The surface this antibody Fv covered on hydroxyisourate hydrolase from Metabacillus was made mostly of β-strands and an adjoining loop, with aromatic and aliphatic side chains lying among charged ones. All the structures and binding changes described here came from computation, and none from experiment.

The target, possibly one domain of the enzyme: MTITLSIHVLDLNSGVPAEGVKIEFWKIDETNMYLVTKFITNQDGRITPQLIEQAGEYQLLFYIGDYFKSKTIHLSKPMFLNKVPIQFGIEISNRNYHIPLLISPWGYQTYRGS

The starting Fv: VH: QVQLQQSGSEMARPGASVKLPCKASGDTFYQNSYHWVKQRHGHGPEWIGNIYVNSEYINYAEKFKNKVTLTVDRSSRTVYMHLSRLTSEDSAVYYCTRLHTETQVRYWGQGTSLTVSS VL: DILMTQTPLSLPVSLGDQASISCRSSQNILEYGGKYSLEWYLQRPGQSPKLLIYKVTTPASGVPDRFSGSGSGTDFTLKISRVEAEDLGIYYCFQEGDTYMTFGGGTKLEIK

Numbering runs sequentially along each chain, without an antibody scheme. Binder residues are marked heavy-chain or light-chain, and unmarked ones belong to the target. Each variant was compared with the baseline, the best design up to that point.

Heavy-chain Q31F was predicted to be deleterious. The CDR-H1 glutamine had rested against V36 and I52 while hydrogen bonding to Y58 and the backbone of E53 and Q54. A phenyl ring cannot make those bonds, a likely reason for the setback, although the variant could not be placed reliably.

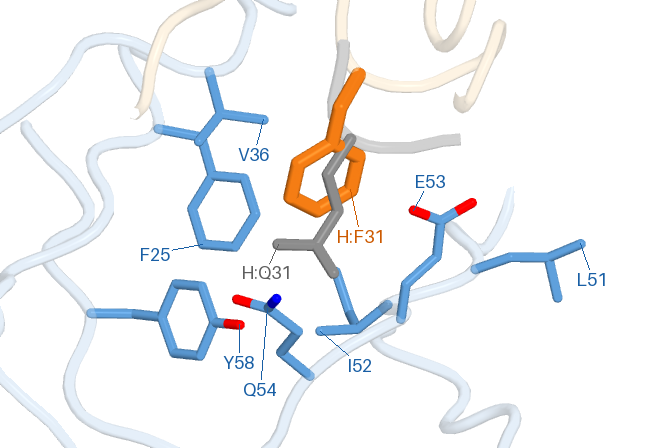
Heavy-chain Q31F near V36, E53, Q54 and Y58, with the old side chain gray, the new one orange and target residues blue. The close-ups each come from a single predicted structure, whose polar contacts are dashed; the description keeps to bonds found in a majority of the models.

With heavy-chain Y52H+S55E and light-chain G33P, the modelled interface deteriorated sharply. In CDR-H2, the tyrosine had lain along L35, V36 and T37, and the serine had hydrogen bonded to T37 and the K38 backbone. The CDR-L1 glycine had shared a backbone hydrogen bond with M33. Lost packing, crowding by glutamate or proline's constrained backbone could each have mattered, but the new pose was uncertain and no edit could be singled out.

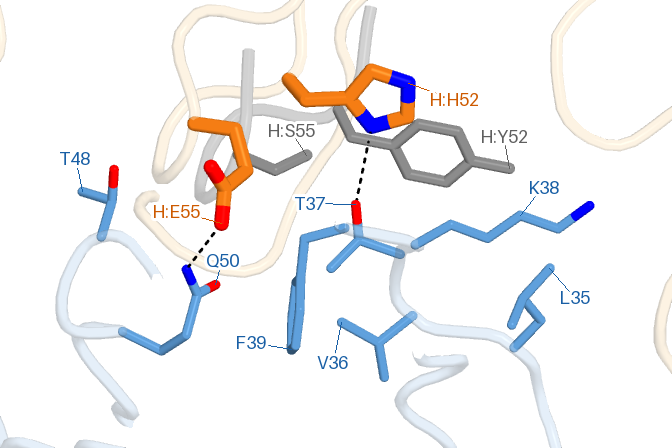
Heavy-chain Y52H+S55E beside the strand from L35 to F39.

Heavy-chain Y57W was expected to help, and it became the baseline. At this CDR-H2 position tyrosine had only grazed K38, whereas tryptophan packed against K38, F39 and I40. Its larger ring probably covered more of the strand's nonpolar surface. Light-chain Y32 also picked up contact with Q59.

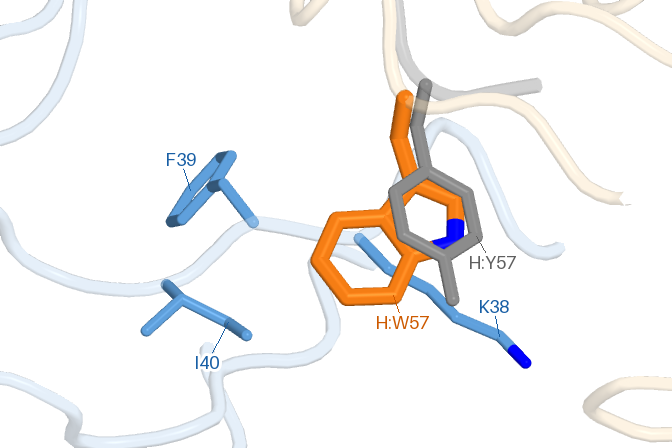
Heavy-chain Y57W with K38, F39 and I40.

Heavy-chain F29H was expected to hurt badly. The CDR-H1 phenylalanine had engaged the target only through a backbone hydrogen bond to E53, which histidine could also make in principle. That contact did not explain the loss, and the variant gave no dependable structure to inspect.

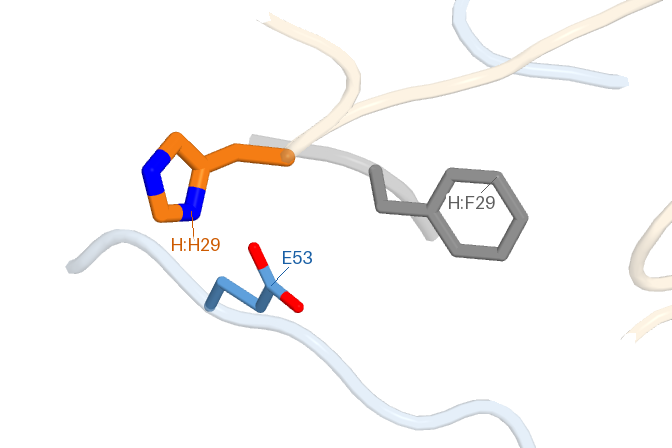
Heavy-chain F29H near E53.

The modelled interface deteriorated with heavy-chain W57V. Its pose was unresolved, but a short, branched valine presumably could not span K38, F39 and I40 as the indole had.

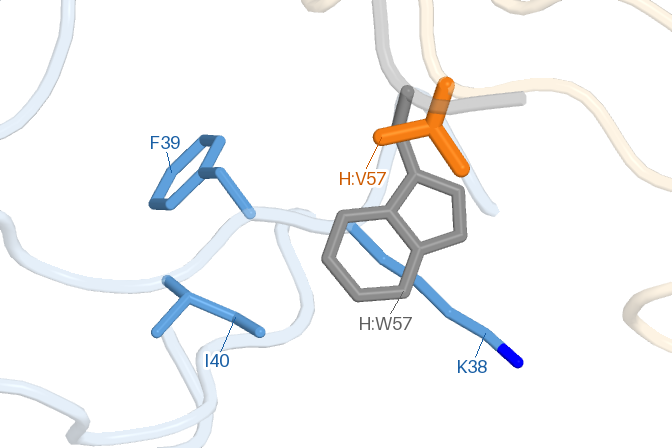
Heavy-chain W57V opposite K38, F39 and I40.

Heavy-chain N54L with light-chain Y32R+G33F was predicted to be beneficial, and all three edits were carried forward. In CDR-H2, leucine gave up asparagine's hydrogen bond to the L51 backbone, kept contact with Q50 and added packing against F25 and T37. Heavy-chain Y30 meanwhile lost touch with L51.

In CDR-L1, the tyrosine had by then been contacting M33, Q59 and L61. Arginine instead formed a salt bridge with E24 and leaned on W26, though it came close to the similarly charged K83. The new phenylalanine settled against M33, which glycine had been just brushing. Added nonpolar contact and charge pairing were both plausible contributors, but their shares could not be separated.

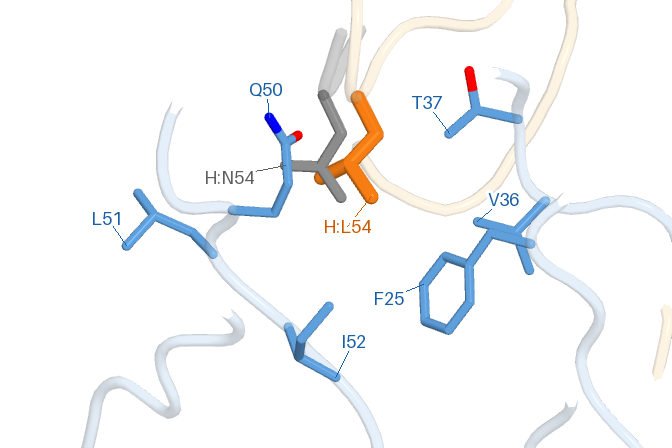
Heavy-chain N54L among F25, T37, Q50 and L51.

Heavy-chain L54I was predicted to be strongly deleterious. Leucine had fitted against F25, T37 and Q50, while its isomer yielded no trustworthy pose. Isoleucine is similarly hydrophobic but branches closer to the backbone, so shape was the likely problem.

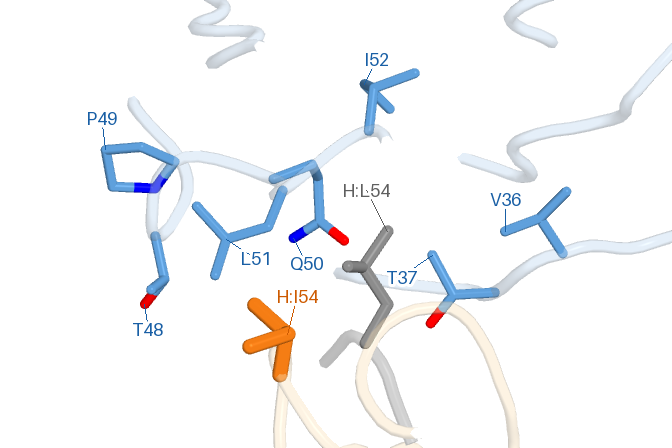
Heavy-chain L54I near T37, Q50 and L51.

The modelled interface improved with heavy-chain T101H, which joined the baseline. Both residues packed against Y34 from CDR-H3, and the imidazole may have offered that ring a broader face. An unfavorable approach between light-chain D98 and E24 also disappeared, leaving the source of the gain ambiguous.

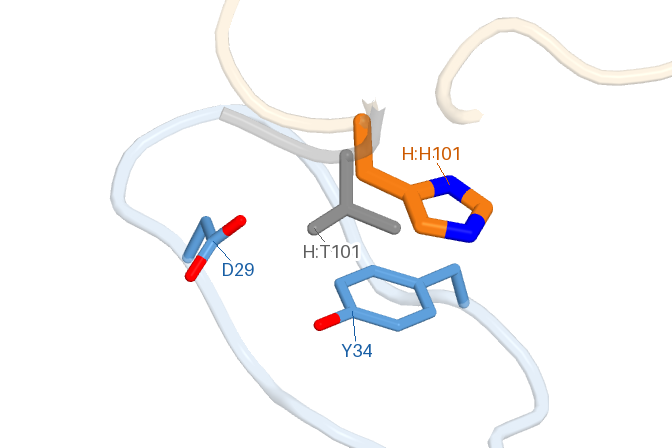
Heavy-chain T101H beside Y34 and D29.

Heavy-chain L54S was expected to hurt. Serine hydrogen bonded to Q50 but gave up the packing against F25, T37 and Q50, and heavy-chain Q31 lost a hydrogen bond to Q54. The new polar contact apparently did not repay what a well-fitted leucine had supplied.

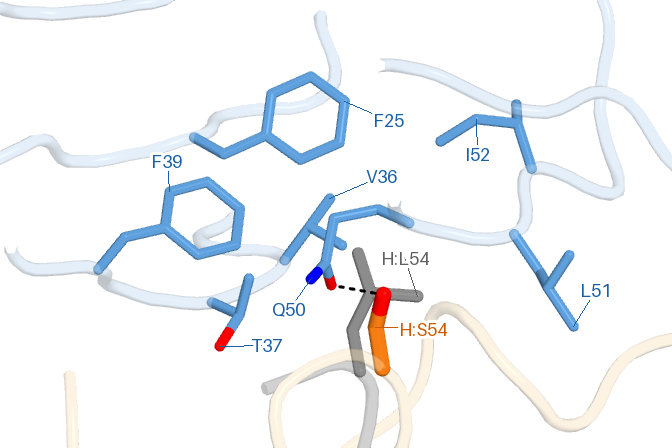
Heavy-chain L54S with F25, T37 and Q50.

Light-chain T99D was predicted to be beneficial and was kept. The CDR-L3 threonine had made no consistent contact with the target, while aspartate formed a salt bridge with K38. Giving that lysine an oppositely charged partner was the simplest explanation.

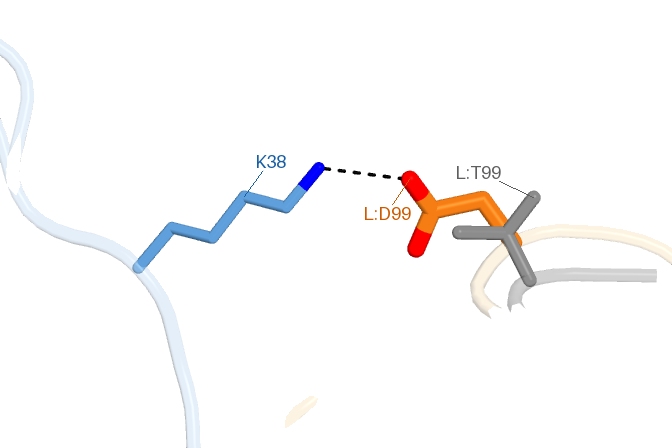
Light-chain T99D next to K38.

With heavy-chain Y30S the modelled interface improved, and this edit entered the baseline. Serine preserved the backbone hydrogen bond from CDR-H1 to E53 and replaced the tyrosine's packing on that residue with another hydrogen bond. A small hydroxyl side chain seemed to suit the acidic loop better than a bulky ring.

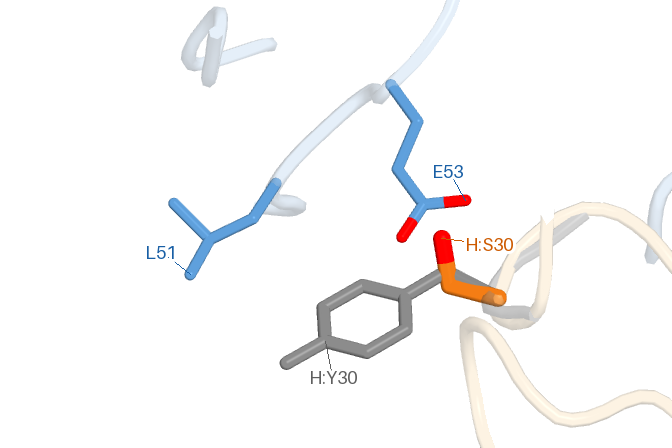
Heavy-chain Y30S near L51 and E53.

Light-chain R32H+D98L+D99H was expected to hurt. Light-chain H32 lost the arginine's salt bridge with E24 and its contact with W26, and light-chain H99 only skimmed K38, where aspartate had formed an ion pair. Light-chain L98 packed on W26 in place of the aspartate's L35 contact, and heavy-chain W57 slipped off F39. Histidine is mostly uncharged at neutral pH, so the missing salt bridges were a reasonable suspect, though no edit was tested alone.

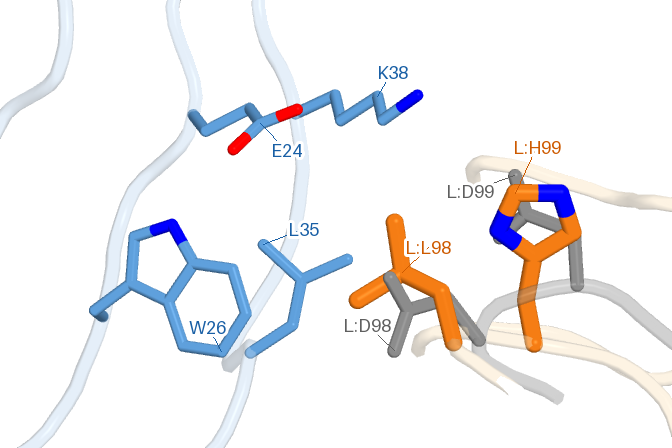
Light-chain D98L+D99H with E24, W26, L35 and K38.

Reverting with heavy-chain W57Y was predicted to be deleterious. Tyrosine retained K38 but lost F39 and I40. Together with the valine result, this suggested that the position needed tryptophan's reach, beyond simply being aromatic or hydrophobic.

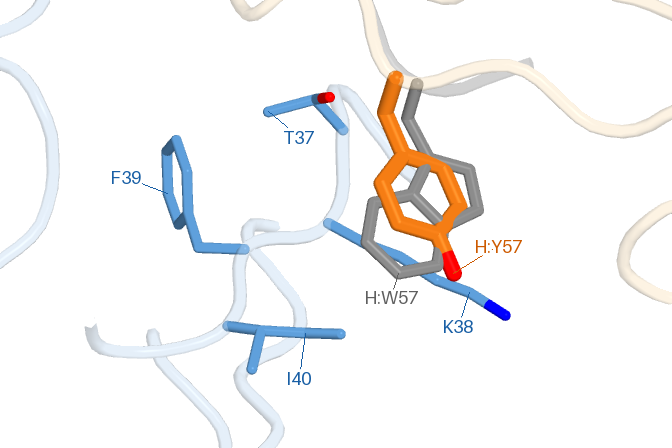
Heavy-chain W57Y along T37, K38, F39 and I40.

The modelled interface deteriorated greatly with heavy-chain F29Q. A hydrogen bond to Q54 replaced the backbone bond to E53, and heavy-chain T28 lost its packing on Q54. This hinted that the phenylalanine had been holding CDR-H1 in position.

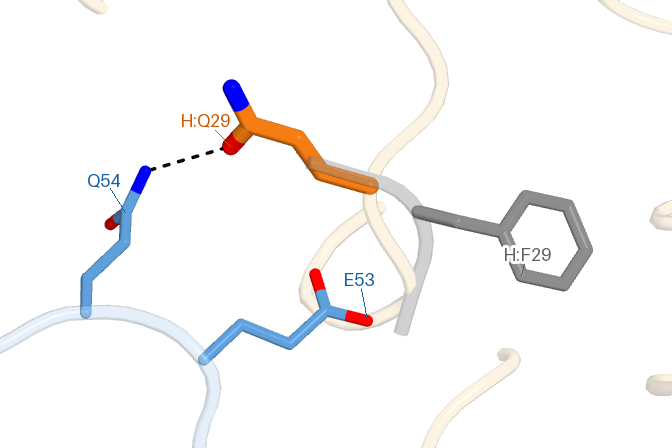
Heavy-chain F29Q beside E53 and Q54.

Heavy-chain F29G was expected to hurt severely. Glycine kept no stable target contact, and its neighbors suffered too: heavy-chain T28 left Q54, heavy-chain S30 lost a hydrogen bond to E53, and heavy-chain Q31 came off V36. Heavy-chain E102 also approached the negatively charged D29. A role for the phenyl ring in supporting the loop would fit the histidine, glutamine and glycine results alike, though it remained an inference.

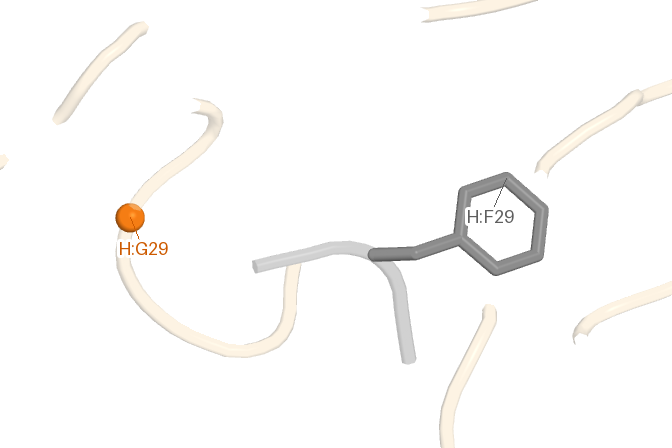
Heavy-chain F29G, with the old binder laid onto the new pose and no target residue close enough to draw.

The best design overall carried heavy-chain Y30S+N54L+Y57W+T101H and light-chain Y32R+G33F+T99D. It was predicted to bind far better than the starting Fv, and its interface was modelled with confidence.

Its sequence: VH: QVQLQQSGSEMARPGASVKLPCKASGDTFSQNSYHWVKQRHGHGPEWIGNIYVLSEWINYAEKFKNKVTLTVDRSSRTVYMHLSRLTSEDSAVYYCTRLHHETQVRYWGQGTSLTVSS VL: DILMTQTPLSLPVSLGDQASISCRSSQNILERFGKYSLEWYLQRPGQSPKLLIYKVTTPASGVPDRFSGSGSGTDFTLKISRVEAEDLGIYYCFQEGDDYMTFGGGTKLEIK

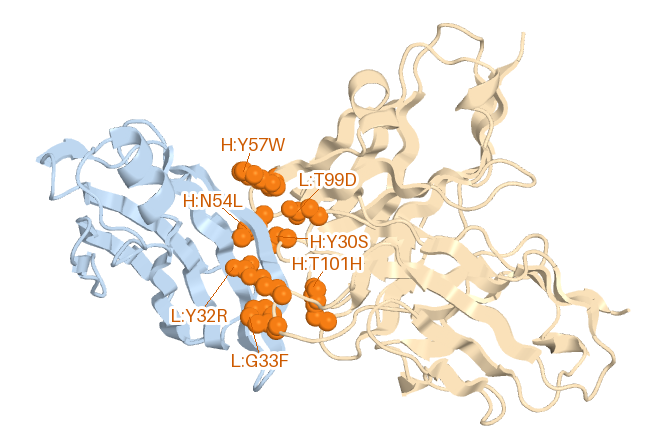
The final complex, with the target pale blue, the binder pale orange and side chains that differ from the start as orange spheres.

For this target, the predictions favored well-shaped nonpolar side chains over the strands: heavy-chain W57 across K38 to I40, and heavy-chain L54 against F25, T37 and Q50. Heavy-chain H101 was preferred to threonine beside Y34. The E53 and Q54 loop suited hydrogen-bonding partners, heavy-chain S30 and Q31, with heavy-chain F29 apparently supporting them. Complementary charge was favored at K38 through light-chain D99, and probably at E24 through light-chain R32. Heavy-chain Y52 and S55 and light-chain R32 and F33 all contacted the target, but were only ever changed in groups, so their individual value stayed uncertain.

The predictions argued against replacing heavy-chain F29 with polar or tiny residues, swapping heavy-chain Q31 for phenylalanine, shrinking heavy-chain W57, or exchanging heavy-chain L54 for isoleucine or serine. More tentatively, they also discouraged giving up the light-chain salt bridges.